# Side-chain requirements of a minibinder against the DNA polymerase III beta subunit

This site on the DNA polymerase III beta subunit, the bacterial sliding clamp, sets nonpolar patches among loops rich in arginine and aspartate. A binder must cover the patches while accommodating charged groups that are costly to remove from water.

Target sequence: MTVIPFASYVGAKICRAKNDVRYYLNAIYIDPEGFIVSTDGHRLFRDKVQTNQPEGLLIDVKGKEPTKFNHAEVSTESKSVSFFDANNALLATLPFDLVDGRFPDWRRVANVQTGSVESIGFTMEYLSDAHKVAKAFKIGVARFDFQDATRACKVSFSDTAYMIIIPARIK

Starting minibinder, 76 residues: SELEKIIDMLYKIFSEGKEEEFEKELEKLGLSEEKKEKVRKIFGLLVENEKKKPGRPSSEVWKEFLVPFVEDELNK

Co-folded model of the target and the binder:
């Protein structure tokens, strides 16, 4: 059983790839050490989640999730995700495809060493998406940690949740 | 490793906008004809995929996102 809070689910859904030939990027990754991860190769979302899965899971959830919920529960037995309100009342159940592939080494990608930068370029869509994730976490200010103008930056939403954004090359 | 060389070459091409130099760079790797054909298929798929993305890869972490894809395609 994997339990995913609303904000963590939103971050993972936003940052996964869409129609990528690297099909494993189109899915959400549940890491056996208790993390939810997604990426499209230009930004990455990570949060801590409760899971008892012995191996990693790549789930491709089908259909439209409820716009509001408290938490989601992943069932590998039924290949479905169930969405609940704060009173544990069931709101919806959606099927998922279990993707048979290997997820990238996200820990190497998320290893950001804080430095300084005079100027940096961003793809504005990724900043807009970071704002959407921040709203799901109910924060108005997010910490940005920079390395340099060409290396990933980290945007923190909580003690455990962050997005890695790859800067855009200005030239 | 052979996988690492292929990924390094692909990253260089896409990050520097040198897609037209692909065949020249591929020949430098000294791969078998069978493997070169697999890498050509990988390159073609990535060209189409990268057209959908804003901007070019600008960080070597992009290589990490390729590892499972390239490895799987080479082992088909």
């Amino acid at each position: 059983m994997t339990v995913i809070p609303f904000a963590s689910y939103v971050g993972a859904k936003i940052c996964r790839a869409k129609n990528d030939v690297r099909y494993y990027l189109n899915a959400i990754y549940i890491d056996p050490e208790g993390f939810i991860v997604s990426t499209d190769g230009h930004r990455l979302f990570r949060d801590k989640v409760q899971t008892n899965q012995p191996e990693g899971l790549l789930i491709d959830v089908k259909g439209k999730e409820p716009t509001k919920f408290n938490h989601a529960e992943v069932s590998t037995e039924s290949k479905s995700v169930s969405f609940f309100d704060a009173n544990n009342a069931l709101l919806a159940t959606l099927p998922f495809d279990l993707v048979d592939g290997r997820f990238p080494d996200w820990r190497r990608v998320a290893n950001v060493q804080t430095g300084s930068v005079e100027s940096i370029g961003f793809t504005m869509e990724y900043l807009s998406d970071a704002h959407k994730v921040a709203k799901a976490f109910k924060i108005g200010v997010a910490r940005f940690d920079f390395q340099d103008a060409t290396r990933a930056c980290k945007v923190s939403f909580s003690d455990t949740a962050y997005m890695i954004i790859i800067p855009a090359r200005i030239k | 490793s052979e996988l690492e060389k292929i990924i390094d070459m692909l990253y260089k091409i896409f990050s520097e906008g040198k897609e037209e130099e692909f065949e020249k760079e591929l020949e430098k790797l000294g791969l078998s004809e069978e493997k070169k054909e697999k890498v050509r298929k990988i390159f073609g798929l990535l060209v189409e995929n990268e057209k959908k993305k804003p901007g070019r890869p600008s960080s070597e972490v992009w290589k990490e996102f390729l590892v499972p894809f390239v490895e799987d395609e080479l082992n088909k």

All structures and binding changes described here are computational predictions rather than observations. Each mutant is made from, and compared with, the best design so far, called the reference. Substitutions are always in the binder.

## 1. Phe65Gly

Once Phe65Gly is made, the binder is predicted to grip the target more loosely. In the binder's fourth helix, Phe65 rests against target Thr39, Gly41, Pro104 and Val109, and its backbone hydrogen-bonds to Tyr24. The mutant cannot be placed reliably, plausibly because glycine leaves this patch uncovered and destabilizes the helix. Phenylalanine stays.

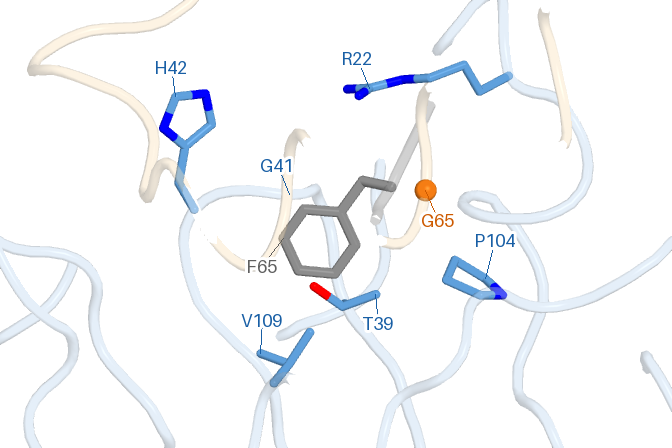
Phe65Gly overlaid on the earlier pose, with the old side chain gray, the new residue orange and target residues, including Thr39, Pro104 and Val109, blue. Each close-up shows one of several predicted models, with close polar atoms joined by dashes; the text goes by what most predictions agree on, which may be fewer bonds.

## 2. Arg56Gln

When introduced, Arg56Gln improves predicted binding. This binder loop arginine has no stable partner, whereas glutamine grazes target Ala168 and Arg169, and binder Glu50 gains a hydrogen bond to target His42. Removing a positive charge near Arg169 may let the loop settle. This mutant becomes the reference.

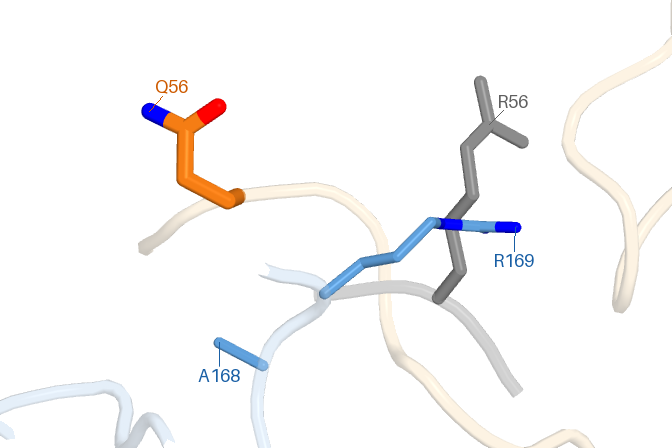
Arg56Gln beside target Ala168 and Arg169, with the old binder overlaid on the new pose.

## 3. Glu50Asp and Phe65Leu

With Glu50Asp and Phe65Leu in place, the binder is expected to bind about as before. In its third helix, the shorter Asp50 loses glutamate's salt bridge to target Arg22 and hydrogen bond to His42. Binder Leu65 still covers target Thr39, Gly41 and Pro104, exchanging Val109 for Leu25, which suggests that an aliphatic group can serve here. Neither substitution is kept.

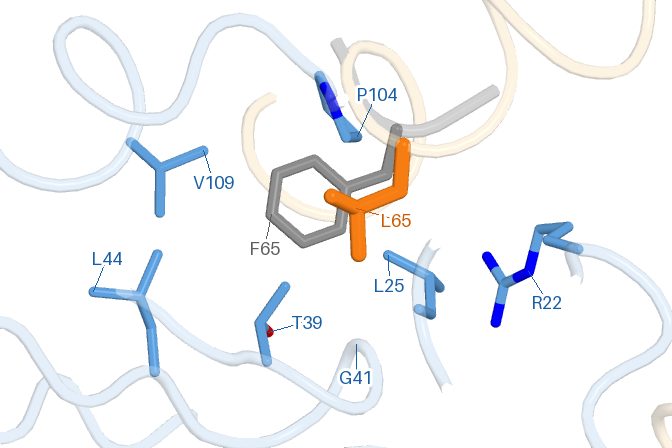
Phe65Leu among target Leu25, Thr39, Gly41, Pro104 and Val109.

## 4. Gln56Tyr and Glu64Met

In the mutant carrying Gln56Tyr and Glu64Met, the modelled interaction is weakened. Binder Tyr56, like glutamine, only skims the surface. In the fourth helix, Met64 still lies against target Arg108 and Val109 but gives up the Arg108 salt bridge and contact with Asp105. The lost charge may matter, although either substitution could be responsible. The reference stands.

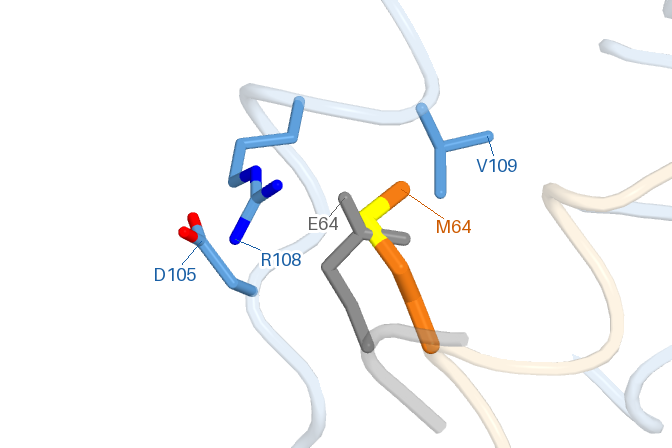
Glu64Met beside target Asp105, Arg108 and Val109.

## 5. Glu50Asp, Glu60Ala and Phe69Gln

For Glu50Asp, Glu60Ala and Phe69Gln together, the predicted binding outlook is strongly negative. No dependable pose emerges. In the reference, binder Glu50 pairs with target Arg22, loop residue Glu60 brushes target Arg151, and fourth-helix Phe69 lies across target Val21, Arg22 and Tyr24. Since Asp50 is tolerated in mutant 3, losing the ring is the likeliest cause, though it is not isolated. All three are discarded.

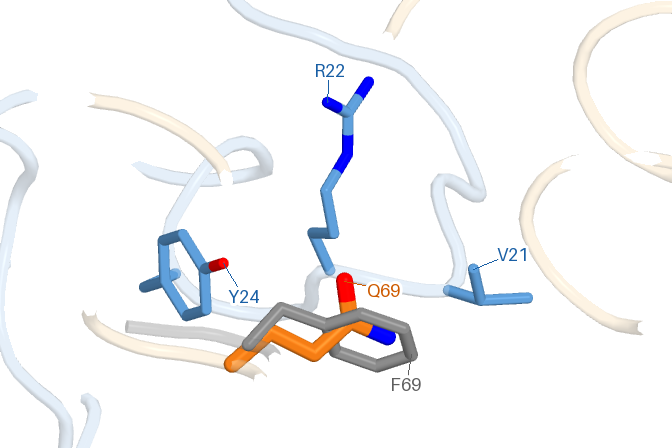
Phe69Gln beside target Val21, Arg22 and Tyr24.

## 6. Glu16Asp, Glu50Ile and Lys52Glu

Following Glu16Asp, Glu50Ile and Lys52Glu, the binder is predicted to bind less tightly. None of the new residues holds a contact: first-helix position 16 loses its light touch on target Arg169, position 50 its bonds to Arg22 and His42, and position 52 its hydrogen bond to the target Asn19 backbone. These polar losses may add up, and the reference is retained.

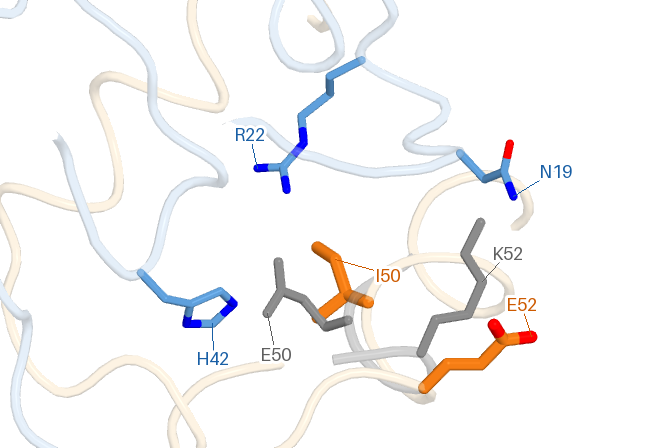
Glu50Ile and Lys52Glu near target Asn19, Arg22 and His42.

## 7. Phe69Asp

Once Phe69Asp is made, the computed grip is far looser. The ring that covers target Val21, Arg22 and Tyr24 is gone, and the binder's placement becomes uncertain. Despite the nearby arginine, this patch appears to need a broad nonpolar face, which a small, strongly hydrated carboxylate cannot supply. Phenylalanine stays.

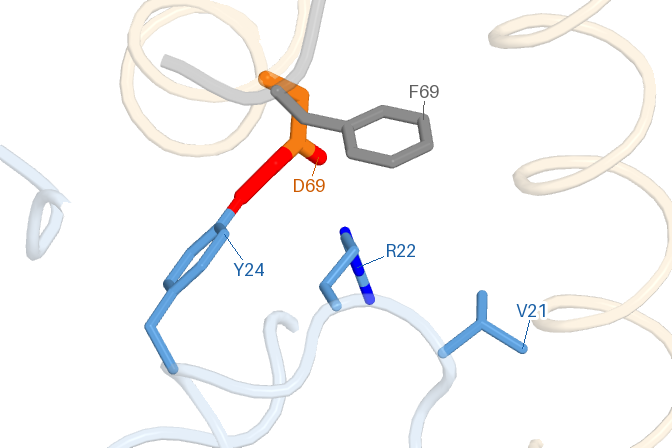
Phe69Asp beside target Val21, Arg22 and Tyr24.

## 8. Glu60Gly and Glu71Asp

Introduced together, Glu60Gly and Glu71Asp have essentially no effect on predicted binding. Fourth-helix Asp71 preserves the salt bridge to target Arg102. The binder's Gly60 backbone and Trp62 both engage target His42, while its Glu50 and Glu64 lose their salt bridges. Gains and losses may cancel, and the reference is unchanged.

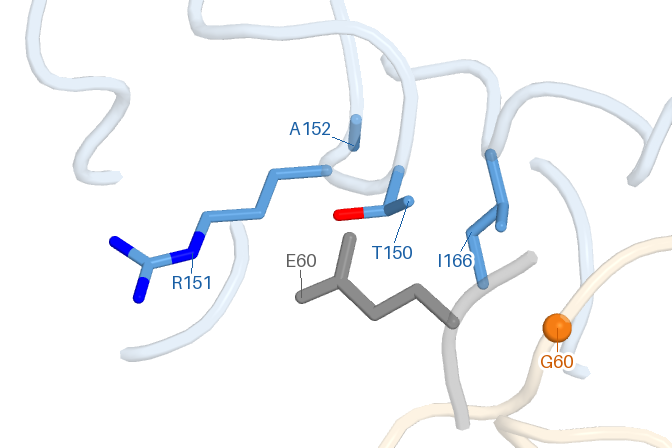
Glu60Gly near target Thr150, Arg151, Ala152 and Ile166.

## 9. Leu45Ile and Glu50Lys

With Leu45Ile and Glu50Lys in place, the binder is expected to bind much more loosely. Its pose is unreliable, so new contacts cannot be assigned. Third-helix Leu45 only grazes target Val21 in the reference, whereas lysine reverses a charge that faces target Arg22. Repulsion is plausible, although isoleucine may also contribute. Both are dropped.

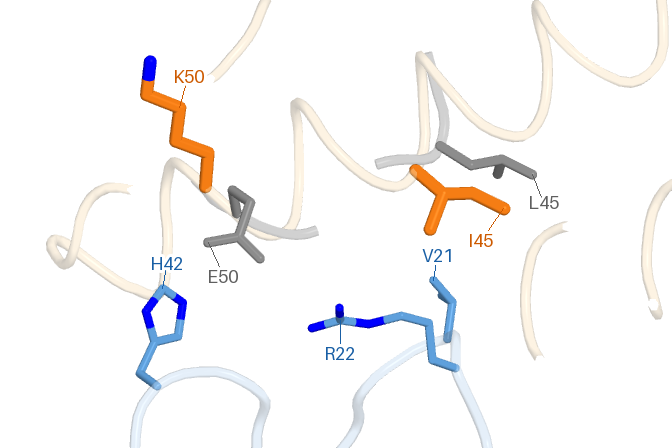
Glu50Lys and Leu45Ile near target Val21, Arg22 and His42.

## 10. Gly17Asn and Asn49Asp

In the mutant carrying Gly17Asn and Asn49Asp, the predicted interaction is weakened. Third-helix Asn49 hydrogen-bonds to target Asp20 and the Val21 backbone. Aspartate loses both bonds and brings a like charge close to Asp20, which a new salt bridge to target Arg22 apparently fails to offset. Binder position 17 merely shifts a faint contact from target Arg169 to Lys171. The reference stands.

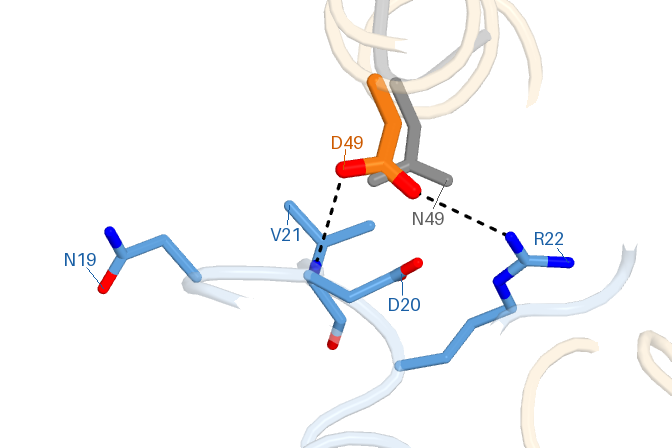
Asn49Asp beside target Asn19, Asp20, Val21 and Arg22.

## 11. Glu50Arg and Glu64Tyr

For Glu50Arg with Glu64Tyr, the computed binding outlook is negative. Binder Arg50 finds no lasting partner, and Tyr64 stays against target Arg108 and Val109 with a hydrogen bond replacing the salt bridge. Binder Lys53 also switches from target Asp20 to Asp40. Removing two acids that face arginines probably reduces charge complementarity, and neither change is kept.

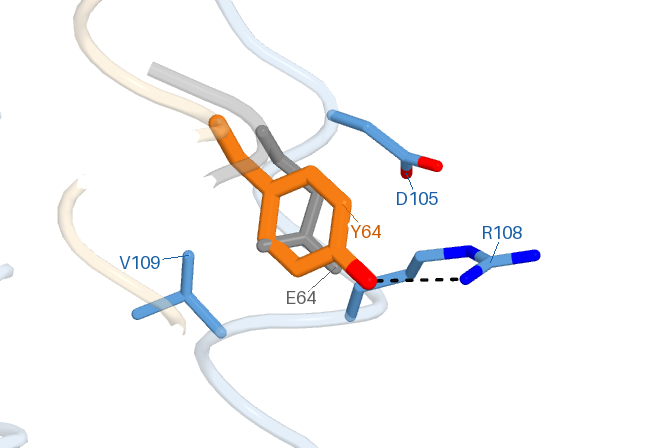
Glu64Tyr beside target Asp105, Arg108 and Val109.

## 12. Asp72Tyr

Following Asp72Tyr, the binder is predicted to bind less tightly. Fourth-helix Asp72 forms a salt bridge with target Arg102, while tyrosine makes no persistent contact. The backbone of binder Pro68 also loses its hydrogen bond to Arg102, suggesting that the carboxylate helps position that arginine. Aspartate stays.

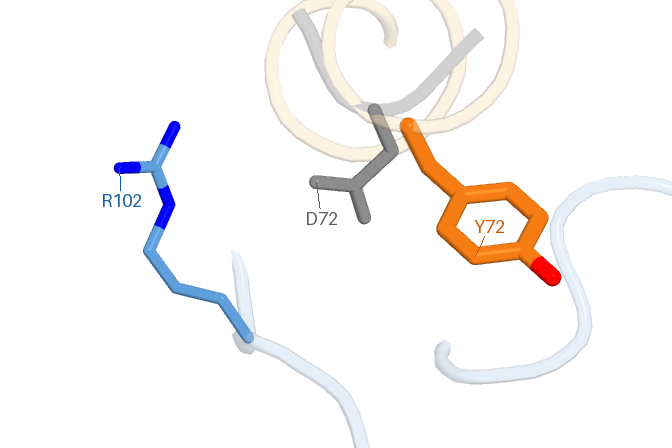
Asp72Tyr beside target Arg102.

## 13. Leu45Glu and Leu66Asn

Once Leu45Glu and Leu66Asn are made, the modelled grip is far tighter. Fourth-helix Leu66 has no stable contact, but asparagine hydrogen-bonds to target Arg22, whose guanidinium group suits an amide oxygen. Binder Glu45, like leucine, only brushes target Val21.

Elsewhere, binder Leu46 settles against target Arg22, and binder Glu50 and Trp62 against target His42, although some contacts lapse, including the Glu50 salt bridge. A better environment for Arg22 may explain the gain, but neither substitution is tested alone. Both enter the reference.

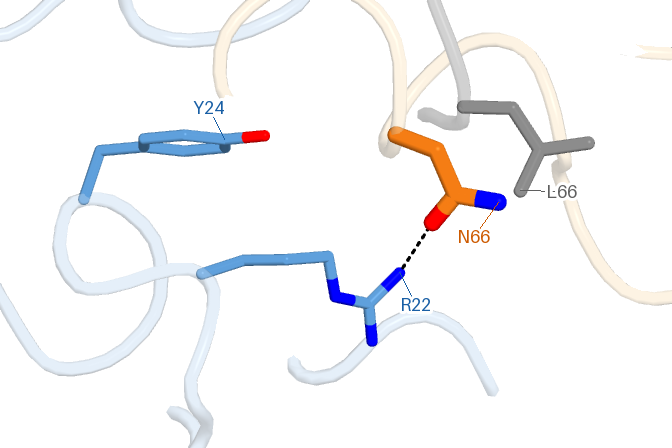
Leu66Asn beside target Arg22 and Tyr24.

## 14. Leu3Glu, Lys18Ser and Val61Tyr

Introduced together, Leu3Glu, Lys18Ser and Val61Tyr improve predicted binding. Binder positions 3 and 18 have no steady target contact before or after. Loop residue Val61 scarcely reaches target Gly41 and Ile166, whereas tyrosine spans Val109, Arg151, Ala152 and Ile166 and hydrogen-bonds to the Ala152 backbone. The backbones of binder Phe14 and Ser15 also gain bonds to target Arg169. Tyrosine's reach offers the most direct explanation, though the other substitutions may help. All three are carried forward.

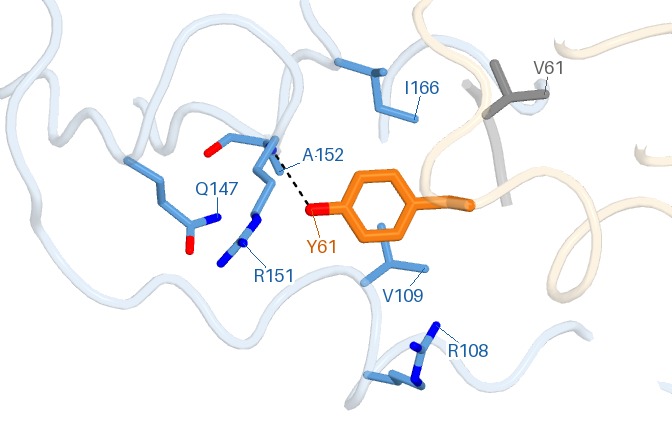
Val61Tyr among target Val109, Arg151, Ala152 and Ile166, with the old binder overlaid on the new pose.

## 15. Ser58Lys and Tyr61His

With Ser58Lys and Tyr61His in place, the binder is expected to bind more loosely. Its loop residue Ser58 hydrogen-bonds to the backbones of target Thr150 and Pro167, whereas lysine simply leans on Arg169. The smaller His61 retains only target Val109, and binder Phe14, Gln56 and Pro57 lose their backbone bonds to Arg169. The loop seems less well seated, and both substitutions are rejected.

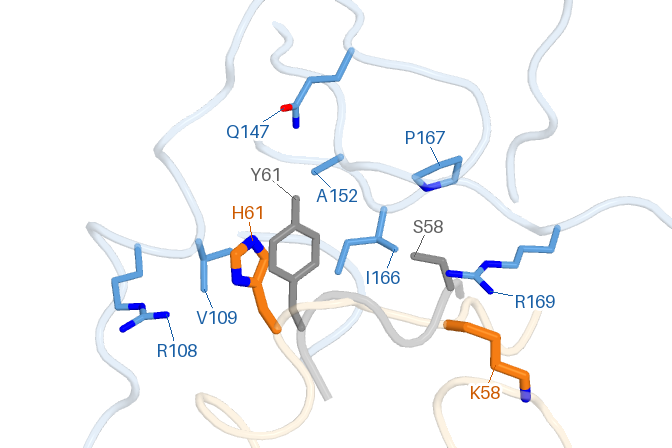
Tyr61His and Ser58Lys near target Val109, Ala152, Ile166, Pro167 and Arg169.

## The resulting design and the target's preferences

Mutant 14 is the best design overall. It carries Leu3Glu, Lys18Ser, Leu45Glu, Arg56Gln, Val61Tyr and Leu66Asn, and is predicted to bind far better than the starting design, through a confidently modelled interface.

Final sequence: SEEEKIIDMLYKIFSEGSEEEFEKELEKLGLSEEKKEKVRKIFGELVENEKKKPGQPSSEYWKEFNVPFVEDELNK

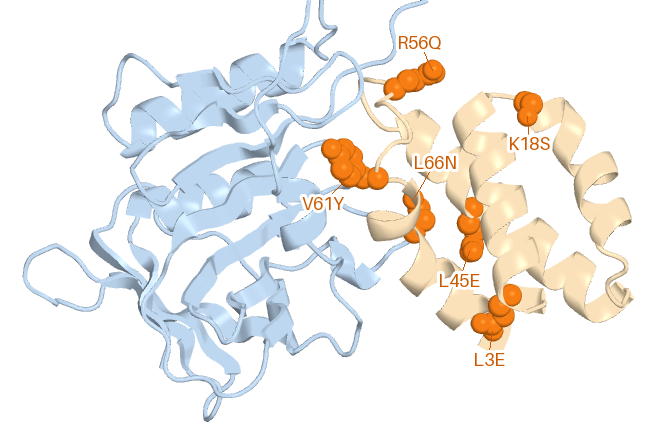
The final complex, with the target pale blue, the binder pale orange and side chains that differ from the start as orange spheres.

The predictions favor nonpolar bulk at two binder positions: phenylalanine at 69, over target Val21, Arg22 and Tyr24, and phenylalanine or perhaps leucine at 65, over target Thr39, Gly41 and Pro104. Around these, they favor binder acids facing target arginines, most clearly Asp72 at Arg102, alongside either acid at 71. Support for binder Glu50 and Glu64 is weaker, since neither is changed alone and their salt bridges can lapse without a net penalty.

Neutral hydrogen-bonding residues complete the binder's preferred surface. Gln56 is supported by a single substitution, while Asn49, Ser58, Tyr61 and Asn66 (introduced with Glu45) are supported only by combined changes. The predictions argue against glycine at 65, small or polar replacements at 69, arginine at 56 and loss of the acid at 72. More tentatively, they disfavor a positive charge at 50, facing target Arg22, and a negative charge at 49, beside target Asp20.